# Tuning a minibinder against an RsbRD N-terminal domain protein

The target is a bacterial RsbT co-antagonist protein RsbRD N-terminal domain-containing protein: MLLQEMLIENKGEILEVWVDRVLATYPEDGARIFKKEKNQFANPVGYAVKSSLWEVYALLFESETLEGLVPALNQLVKIRAVQEFIPSQAVSMAYKLKEVVKDFYHREKLADHEGWLTFEEKADILAYTLFDLYMASREQLHKTRLEEYRRGNPLLSEGGCCPSRLLPGNNAEKAKTLQNIL

The starting design is a 68-residue minibinder: SLLDEAEAIFEDATENADEDSLPEIRRKYREIFRLLRRARREGADASPKYQSILLQAQALIIIAAMDQ

Co-folded model of the target and the binder:
Amino acid sequence: MLLQEMLIENKGEILEVWVDRVLATYPEDGARIFKKEKNQFANPVGYAVKSSLWEVYALLFESETLEGLVPALNQLVKIRAVQEFIPSQAVSMAYKLKEVVKDFYHREKLADHEGWLTFEEKADILAYTLFDLYMASREQLHKTRLEEYRRGNPLLSEGGCCPSRLLPGNNAEKAKTLQNIL
Amino acid sequence: SLLDEAEAIFEDATENADEDSLPEIRRKYREIFRLLRRARREGADASPKYQSILLQAQALIIIAAMDQ
């Protein structure tokens, strides 16, 4: 069996494991809920991860082109940027995919060397895309904070220029952030 | 508790998401974030419940803004 055939035949199982590995980057008690609740309004974190990874998988392995990869990732990357994941965690989704597919490759006893090289190229493109989108999302967040400073918000002068200021300790800035998003 | 109040508003927002107008949804999120800020001042920000509600609210607001 070729690796490409294995990726199509085991799509559901591979995606379930991949989604679980990405959700495991959240705090353990929360991650348990994020894995199980299917209602997108009751579980927006789980919904966003699952929907984005399913779409990305289809683009990487079931499509003739990678057109659409950026819009498939953009929402999830913005969510994780607001949640203050470090850059390595933000791009780790691609390396988690490599780990999962490697496990299935060995389980199915594949010997498709060329298929593996093609898969690794696609995973590398995913990693580069994640990095670029994450950095763009973080820069936009910083621009939003700088604009709040220019409008007479002196919180930047206390060294609080990092995205952690979007967390619950700062309701005035959260109200502005909500306005900018909505 | 403040976290129980925030959780209740989050659950109400999810149950009524199809029926609520965008301004109503925004008001519910503002209140959730206000309650989380107060809970943080009382030292609840290490609580798993606090972190879970915050992460879900952050995701929901981005989804709503992008899906329009």
């Amino acid at each position: 069996m070729l690796l490409q055939e294995m990726l199509i035949e085991n799509k559901g199982e591979i995606l379930e494991v991949w989604v679980d590995r990405v959700l495991a980057t959240y705090p353990e008690d929360g991650a348990r809920i994020f894995k199980k609740e299917k209602n997108q309004f009751a579980n927006p974190v789980g919904y966003a991860v699952k929907s984005s990874l399913w779409e990305v998988y289809a683009l990487l392995f079931e499509s003739e082109t990678l057109e659409g990869l950026v819009p498939a990732l953009n929402q999830l990357v913005k969510i994780r940027a607001v949640q203050e994941f470090i850059p390595s965690q933000a791009v780790s989704m691609a390396y988690k995919l490599k780990e999962v597919v490697k496990d299935f490759y060995h389980r199915e006893k594949l010997a498709d060397h060329e298929g593996w090289l093609t898969f690794e190229e696609k995973a590398d493109i995913l990693a580069y895309t994640l990095f670029d989108l994450y950095m763009a999302s973080r820069e936009q967040l910083h621009k939003t904070r700088l604009e709040e400073y220019r409008r007479g918000n002196p919180l930047l002068s206390e060294g609080g220029c990092c995205p952690s200021r979007l967390l619950p300790g700062n309701n005035a800035e959260k109200a502005k952030t909500l306005q900018n998003i909505l | 508790s403040l976290l129980d109040e925030a959780e209740a508003i989050f659950e109400d927002a999810t149950e009524n998401a199809d029926e609520d107008s965008l301004p109503e949804i925004r008001r519910k999120y503002r209140e959730i974030f206000r309650l989380l800020r107060r809970a943080r001042r009382e030292g609840a920000d290490a609580s798993p419940k606090y972190q879970s509600i915050l992460l879900q609210a952050q995701a929901l607001i981005i989804i709503a803004a992008m899906d329009q």

The binder meets the site mainly through helix 3. Its L55, Q56, A59 and I63 lie along a largely nonpolar target surface that includes F34, P44, V45 and I79, while helix 1 reaches the target loop at F41 and A42. All structures and binding effects here are computed, not measured.

Each candidate is compared with the current lead, initially the starting design. Mutations always refer to the binder.

## Candidate 1: R26K and I63V

Binder R26 has no steady target contact, while I63 touches target P44, Q75 and I79. Placed in the starting design, these mutations leave predicted binding about where it was, so neither is kept. The pose shifts, K26 stays unengaged, and V63 meets target Q40 instead. New contacts elsewhere may offset those lost.

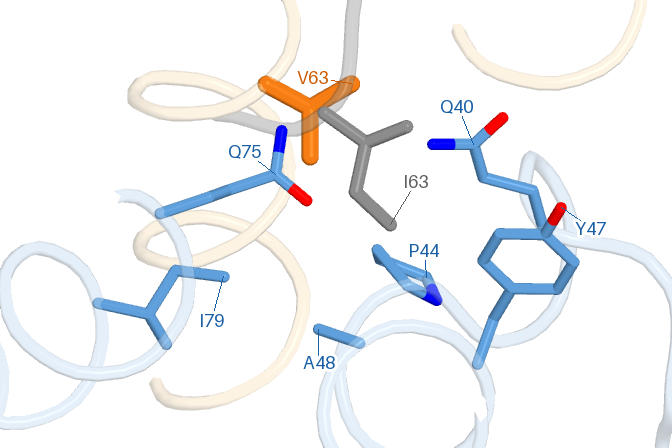
I63V near target Q40, P44, Q75 and I79, with the old side chain gray, the new one orange and target residues blue. These views use one predicted model apiece and draw its polar contacts as dashes; a bond that most other predictions lack is treated as absent in the text.

## Candidate 2: F10Y and L60R

Binder F10 only grazes target F41, A42 and P44, and L60 rests against P44. The predicted verdict is an improved binder, which becomes the current lead.

In a shifted pose, Y10 and Q56 both hydrogen-bond to the backbone of target A42, and R60 contacts target F41 as well as P44. Tyrosine's hydroxyl and arginine's longer reach plausibly secure this loop, though their contributions cannot be separated.

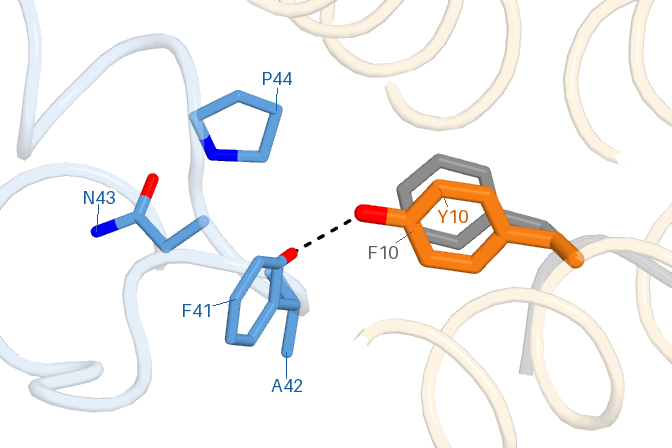
F10Y beside target F41, A42, N43 and P44.

## Candidate 3: R40W and L55F

Binder R40 makes no lasting contact. L55 nestles among target Y26, P27, F34 and Q83, with a backbone hydrogen bond to Q83. With both mutations, the complex is expected to form about as readily, and the lead stands.

W40 reaches target C162 and R165, while F55 keeps leucine's partners and adds L166 and L167. The aromatic rings appear to fit, but the extra contacts bring no clear benefit.

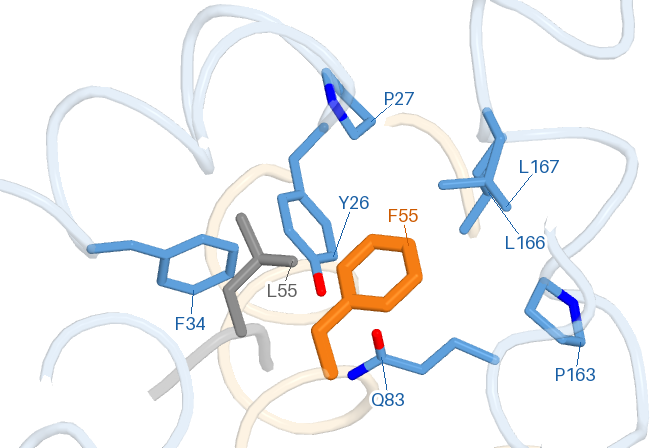
L55F among target Y26, P27, F34, Q83, L166 and L167.

## Candidate 4: Q58T and I61W

Binder Q58 lies against target V82 and Q83, whereas I61 has no steady partner. These mutations shift predicted binding sharply for the worse and are dropped. The model cannot place the binder confidently, so contacts offer no explanation. Either the shorter threonine or the bulky tryptophan could be responsible.

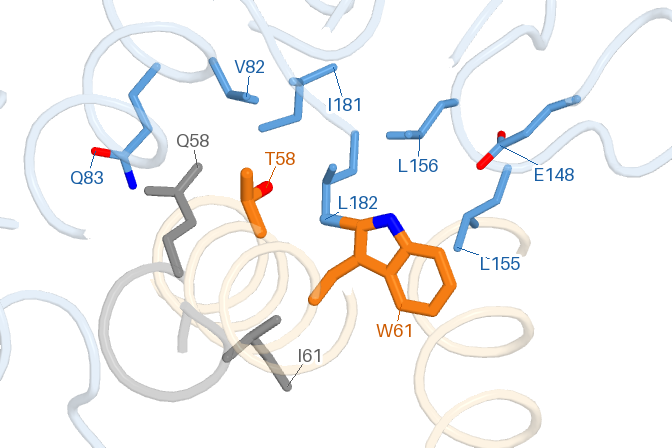
Q58T and I61W with target V82, Q83, L155 and L156.

## Candidate 5: R37L and Q58T

Binder R37 has no stable contact in the current lead, and Q58 touches target V82 and Q83. The model's verdict is a severely impaired binder, and the pair is discarded.

L37 meets target E158 and L166, T58 trades Q83 for P163, and binder Q56 loses its bond to target A42. Two large setbacks now share Q58T, suggesting that threonine is a poor substitute here, although it is never tested alone.

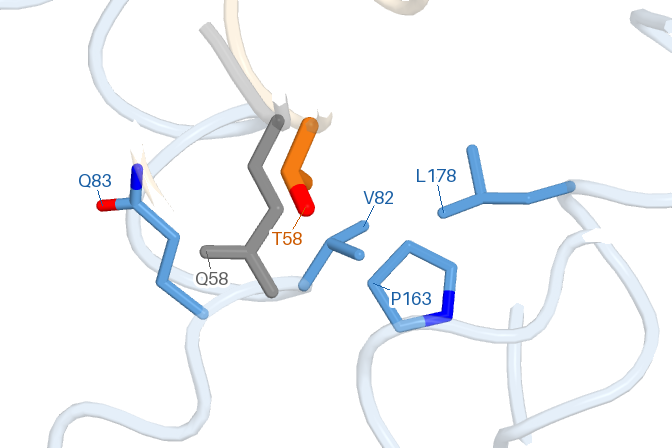
Q58T near target V82, Q83 and P163.

## Candidate 6: A59D and I63V

Binder A59 sits against target P44, V45 and I79, with I63 alongside on P44, Q75 and I79. After these mutations, the complex is predicted to form far less readily, so the lead is unchanged.

No reliable pose emerges. Because I63V was tolerated in candidate 1, suspicion falls on A59D: burying a carboxylate against nonpolar groups is usually costly.

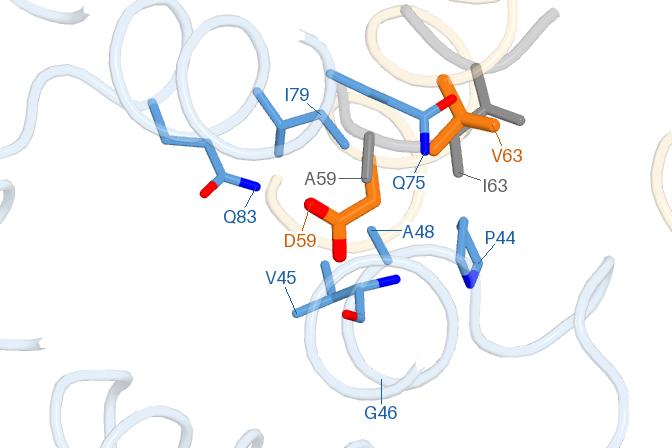
A59D and I63V laid onto the earlier design's pose, near target P44, V45, Q75 and I79.

## Candidate 7: I61F and I62K

Binder I61 lacks a steady partner, while I62 contacts target I79 and V82. In the current lead, the pair shifts predicted binding unfavorably and is not kept.

The pose moves, with F61 still unengaged. K62 leaves target I79, hydrogen-bonds to the V82 backbone and forms a salt bridge with E84, but also approaches the positive R145. That repulsion and lost packing elsewhere may outweigh the salt bridge.

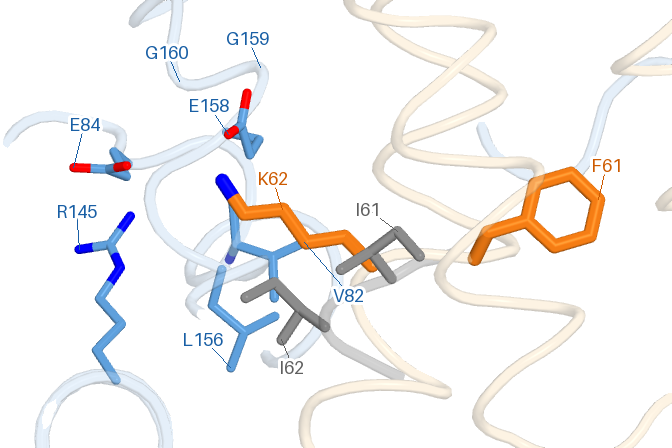
I62K and I61F, with the old binder laid onto the new pose, near target V82, E84, R145 and L156.

## Candidate 8: Y10E and A59S

Binder Y10 touches target A42 and bonds to its backbone, and A59 faces target P44, V45 and I79. The computed verdict is a much poorer binder, which is set aside.

The binder has no trustworthy placement. Glutamate cannot donate a hydrogen bond as tyrosine does, and serine brings a hydroxyl to a nonpolar patch, so either could contribute.

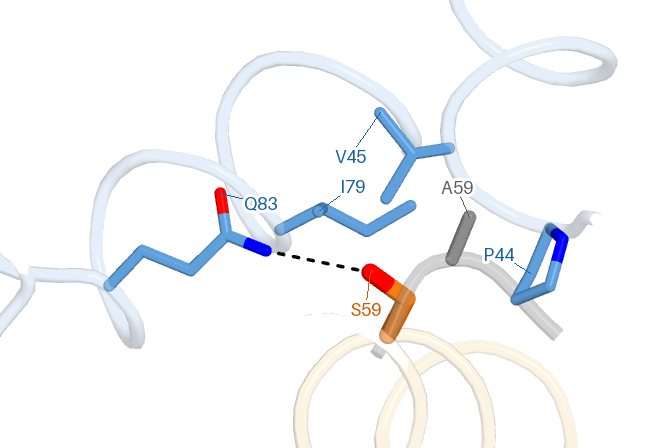
A59S facing target P44, V45, I79 and Q83.

## Candidate 9: Q51K and L55R

Binder Q51 touches target P27, and L55 contacts Y26, P27, F34 and Q83. With these mutations, the complex is expected to form less readily, and the lead stays.

K51 moves to target E28. R55 gains a hydrogen bond to the backbone of target Q83 but loses P27 and F34. Since phenylalanine kept those contacts and was tolerated, this position probably prefers a hydrophobic side chain.

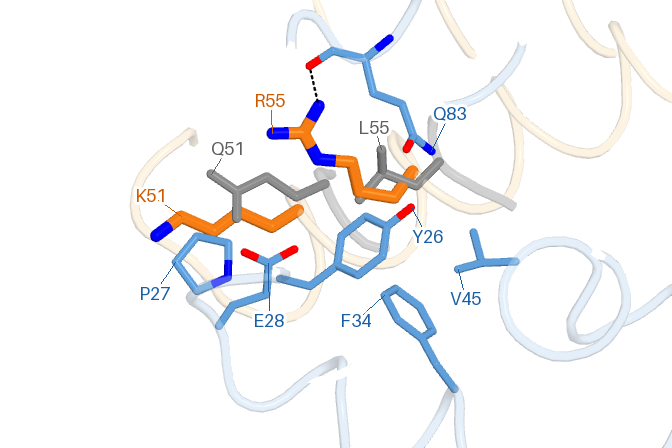
L55R and Q51K near target Y26, P27, E28, F34 and Q83.

## Candidate 10: Q56Y and R60I

Binder Q56 hydrogen-bonds to target N43 and the backbones of A42 and V45, while R60 leans on target F41 and P44. Together, the mutations shift predicted binding very unfavorably and are dropped.

In the altered pose, I60 keeps arginine's partners, but Y56 swaps glutamine's network for a bond to the backbone of target F41. Binder Y10 also loses its bond to target A42. An amide both donates and accepts hydrogen bonds in little space, which a large ring probably cannot imitate here.

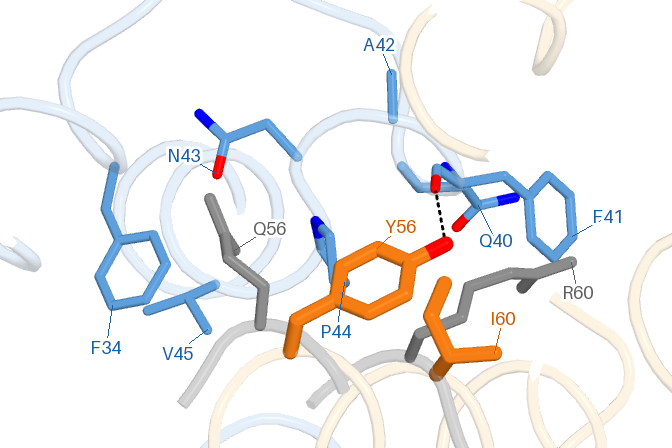
Q56Y and R60I along target F41, A42, N43, P44 and V45.

## Candidate 11: R40Y and A65L

Neither binder R40 nor A65 has a steady target contact. The predicted verdict is an improved binder, and it takes over as the current lead.

Y40 meets target C162, L65 reaches L156, and binder R30 gains contact with target P154. The interface appears to spread onto the target's C-terminal region. Tryptophan at 40 also reached C162 without a gain in candidate 3, so that contact alone may not explain the result.

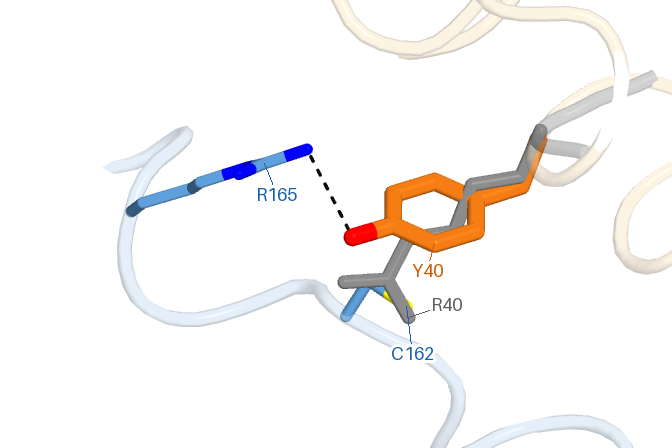
R40Y, with the old binder laid onto the new pose, beside target C162 and R165.

## Candidate 12: F33R and Q58R

Binder F33 now covers target L155, E158 and G159. Q58 touches target V82 and Q83 and bonds to the backbones of V82 and G159. With two arginines in their place, the complex is predicted to form much less readily, so neither is kept.

The pose shifts, and R33 hardly reaches target L155. R58 pairs with target E84 but lies near R145, echoing K62 in candidate 7. Lost aromatic packing and charge repulsion are both plausible causes.

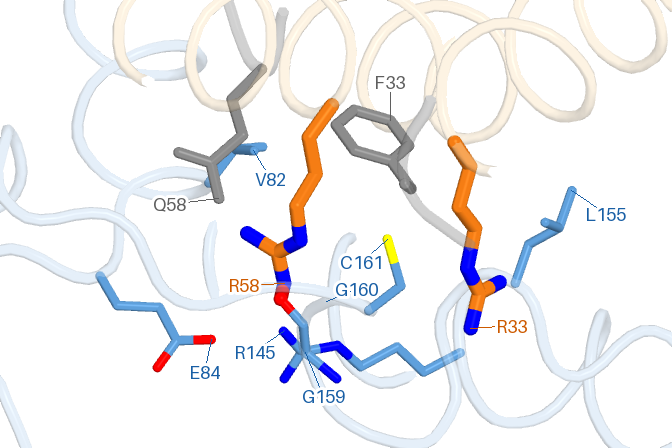
Q58R and F33R near target V82, E84, R145, L155 and G159.

## Candidate 13: S52V and I62T

Binder S52 merely brushes target F34, while I62 contacts K78, I79 and V82. These mutations shift predicted binding favorably, and both pass into the new lead.

V52 gains a nonpolar contact with target I33. T62 retains target K78 and I79 but releases V82, and binder Q58 loses its bond to that residue. Valine's added packing may drive the gain, with the compact, uncharged threonine tolerated, but neither is isolated.

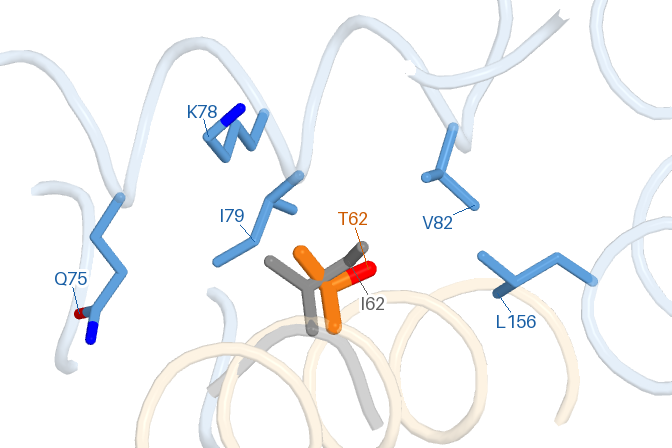
I62T beside target K78, I79 and V82.

## Candidate 14: R37H and M66E

In the current lead, binder R37 forms a salt bridge with target E158 and touches C161. M66 lies along target N74, Q75 and K78. The modelled verdict is a greatly impaired binder, and the lead holds.

H37 loses the salt bridge and scarcely meets target C161. E66 hydrogen-bonds to target Q75 but gives up N74 and K78. One new bond apparently cannot repay these losses.

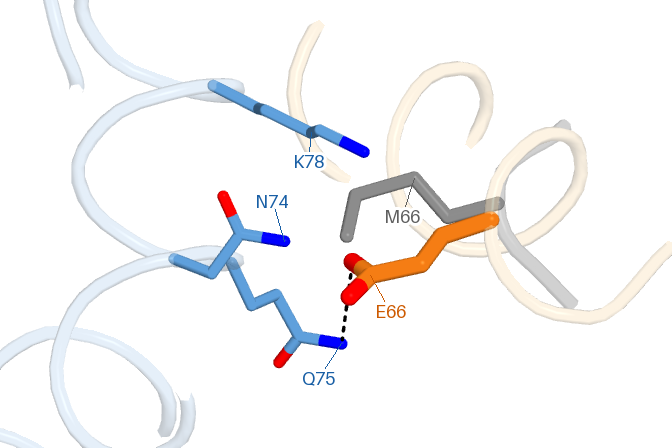
M66E beside target N74, Q75 and K78.

## Candidate 15: Y29F and A59N

Binder Y29 only skims target L155, and A59 remains against P44, V45 and I79. After both mutations, the complex is expected to form far less readily, so they are discarded.

F29 has no steady contact, and N59 leaves all three of alanine's partners for target Q83. Every polar replacement at 59 has accompanied a large decline, suggesting a snug, nonpolar seat.

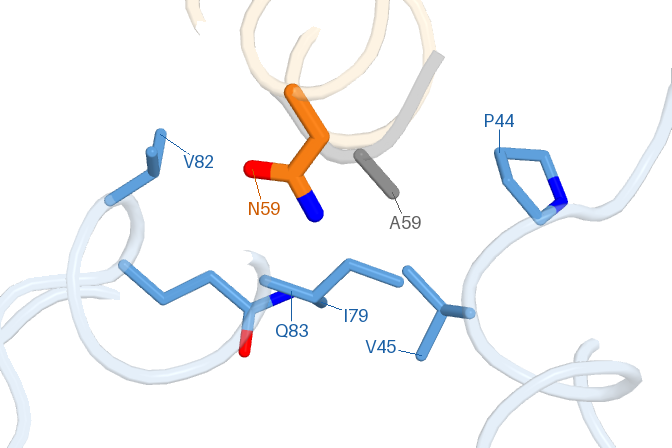
A59N near target P44, V45, I79 and Q83.

## Candidate 16: F33W and R34Y

Binder F33 contacts target L155, E158 and G159, and R34 touches E158. Introduced into the current lead, the pair shifts predicted binding unfavorably and is not kept.

W33 meets target V82, L155 and L156, and Y34 meets L155, so both leave E158. Binder Y10 also loses its bond to target A42. The larger rings may disturb the fit across the interface.

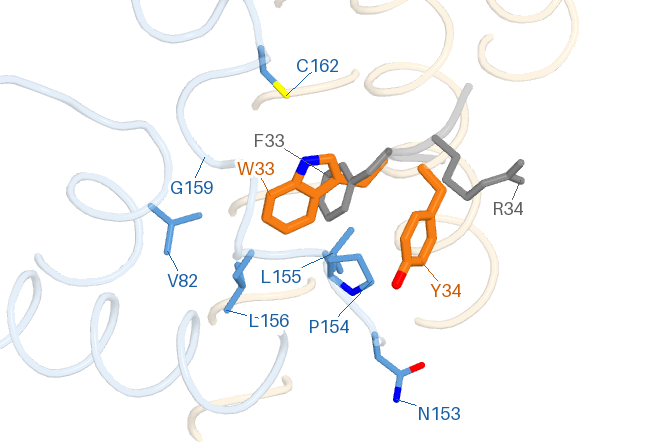
F33W and R34Y near target V82, L155, L156 and G159.

## The resulting design

The best design overall is candidate 13: SLLDEAEAIYEDATENADEDSLPEIRRKYREIFRLLRRAYREGADASPKYQVILLQAQARITIALMDQ

It carries F10Y, R40Y, S52V, L60R, I62T and A65L. Its predicted binding is far better than the starting design's, and its interface is modelled with confidence.

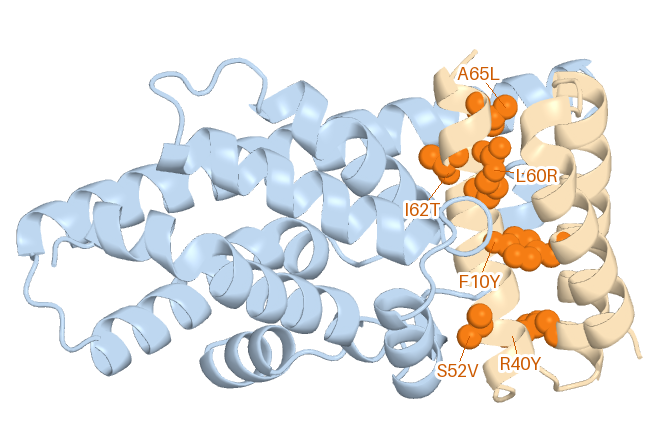
The final complex, with the target pale blue, the binder pale orange and side chains that differ from the start as orange spheres.

## What this target wants

Because mutations came in pairs, preferences at single positions are inferences. On helix 3, the predictions favor a small nonpolar residue at 59 against target P44, V45 and I79, and leucine or phenylalanine at 55 by target Y26, P27 and F34. They also favor glutamine at 56 for its hydrogen bonds to the target's A42–V45 stretch, and glutamine at 58 beside target V82 and Q83.

Around this core, the favored design holds target F41 and A42 with Y10 and R60, covers target I33 and L156 with V52 and L65, and sets T62 and M66 near target K78. Helix 2 extends the interface, with F33 on target L155, R37 paired with target E158, and Y40 touching target C162 and hydrogen-bonding to R165.

The predictions argue against polar residues at 59, charge at 55 or 66, and replacing Q56, Q58, F33 or R37 with the alternatives tried. They also disfavor positive side chains at 58 or 62, where a salt bridge to target E84 comes with the like-charged R145 close by.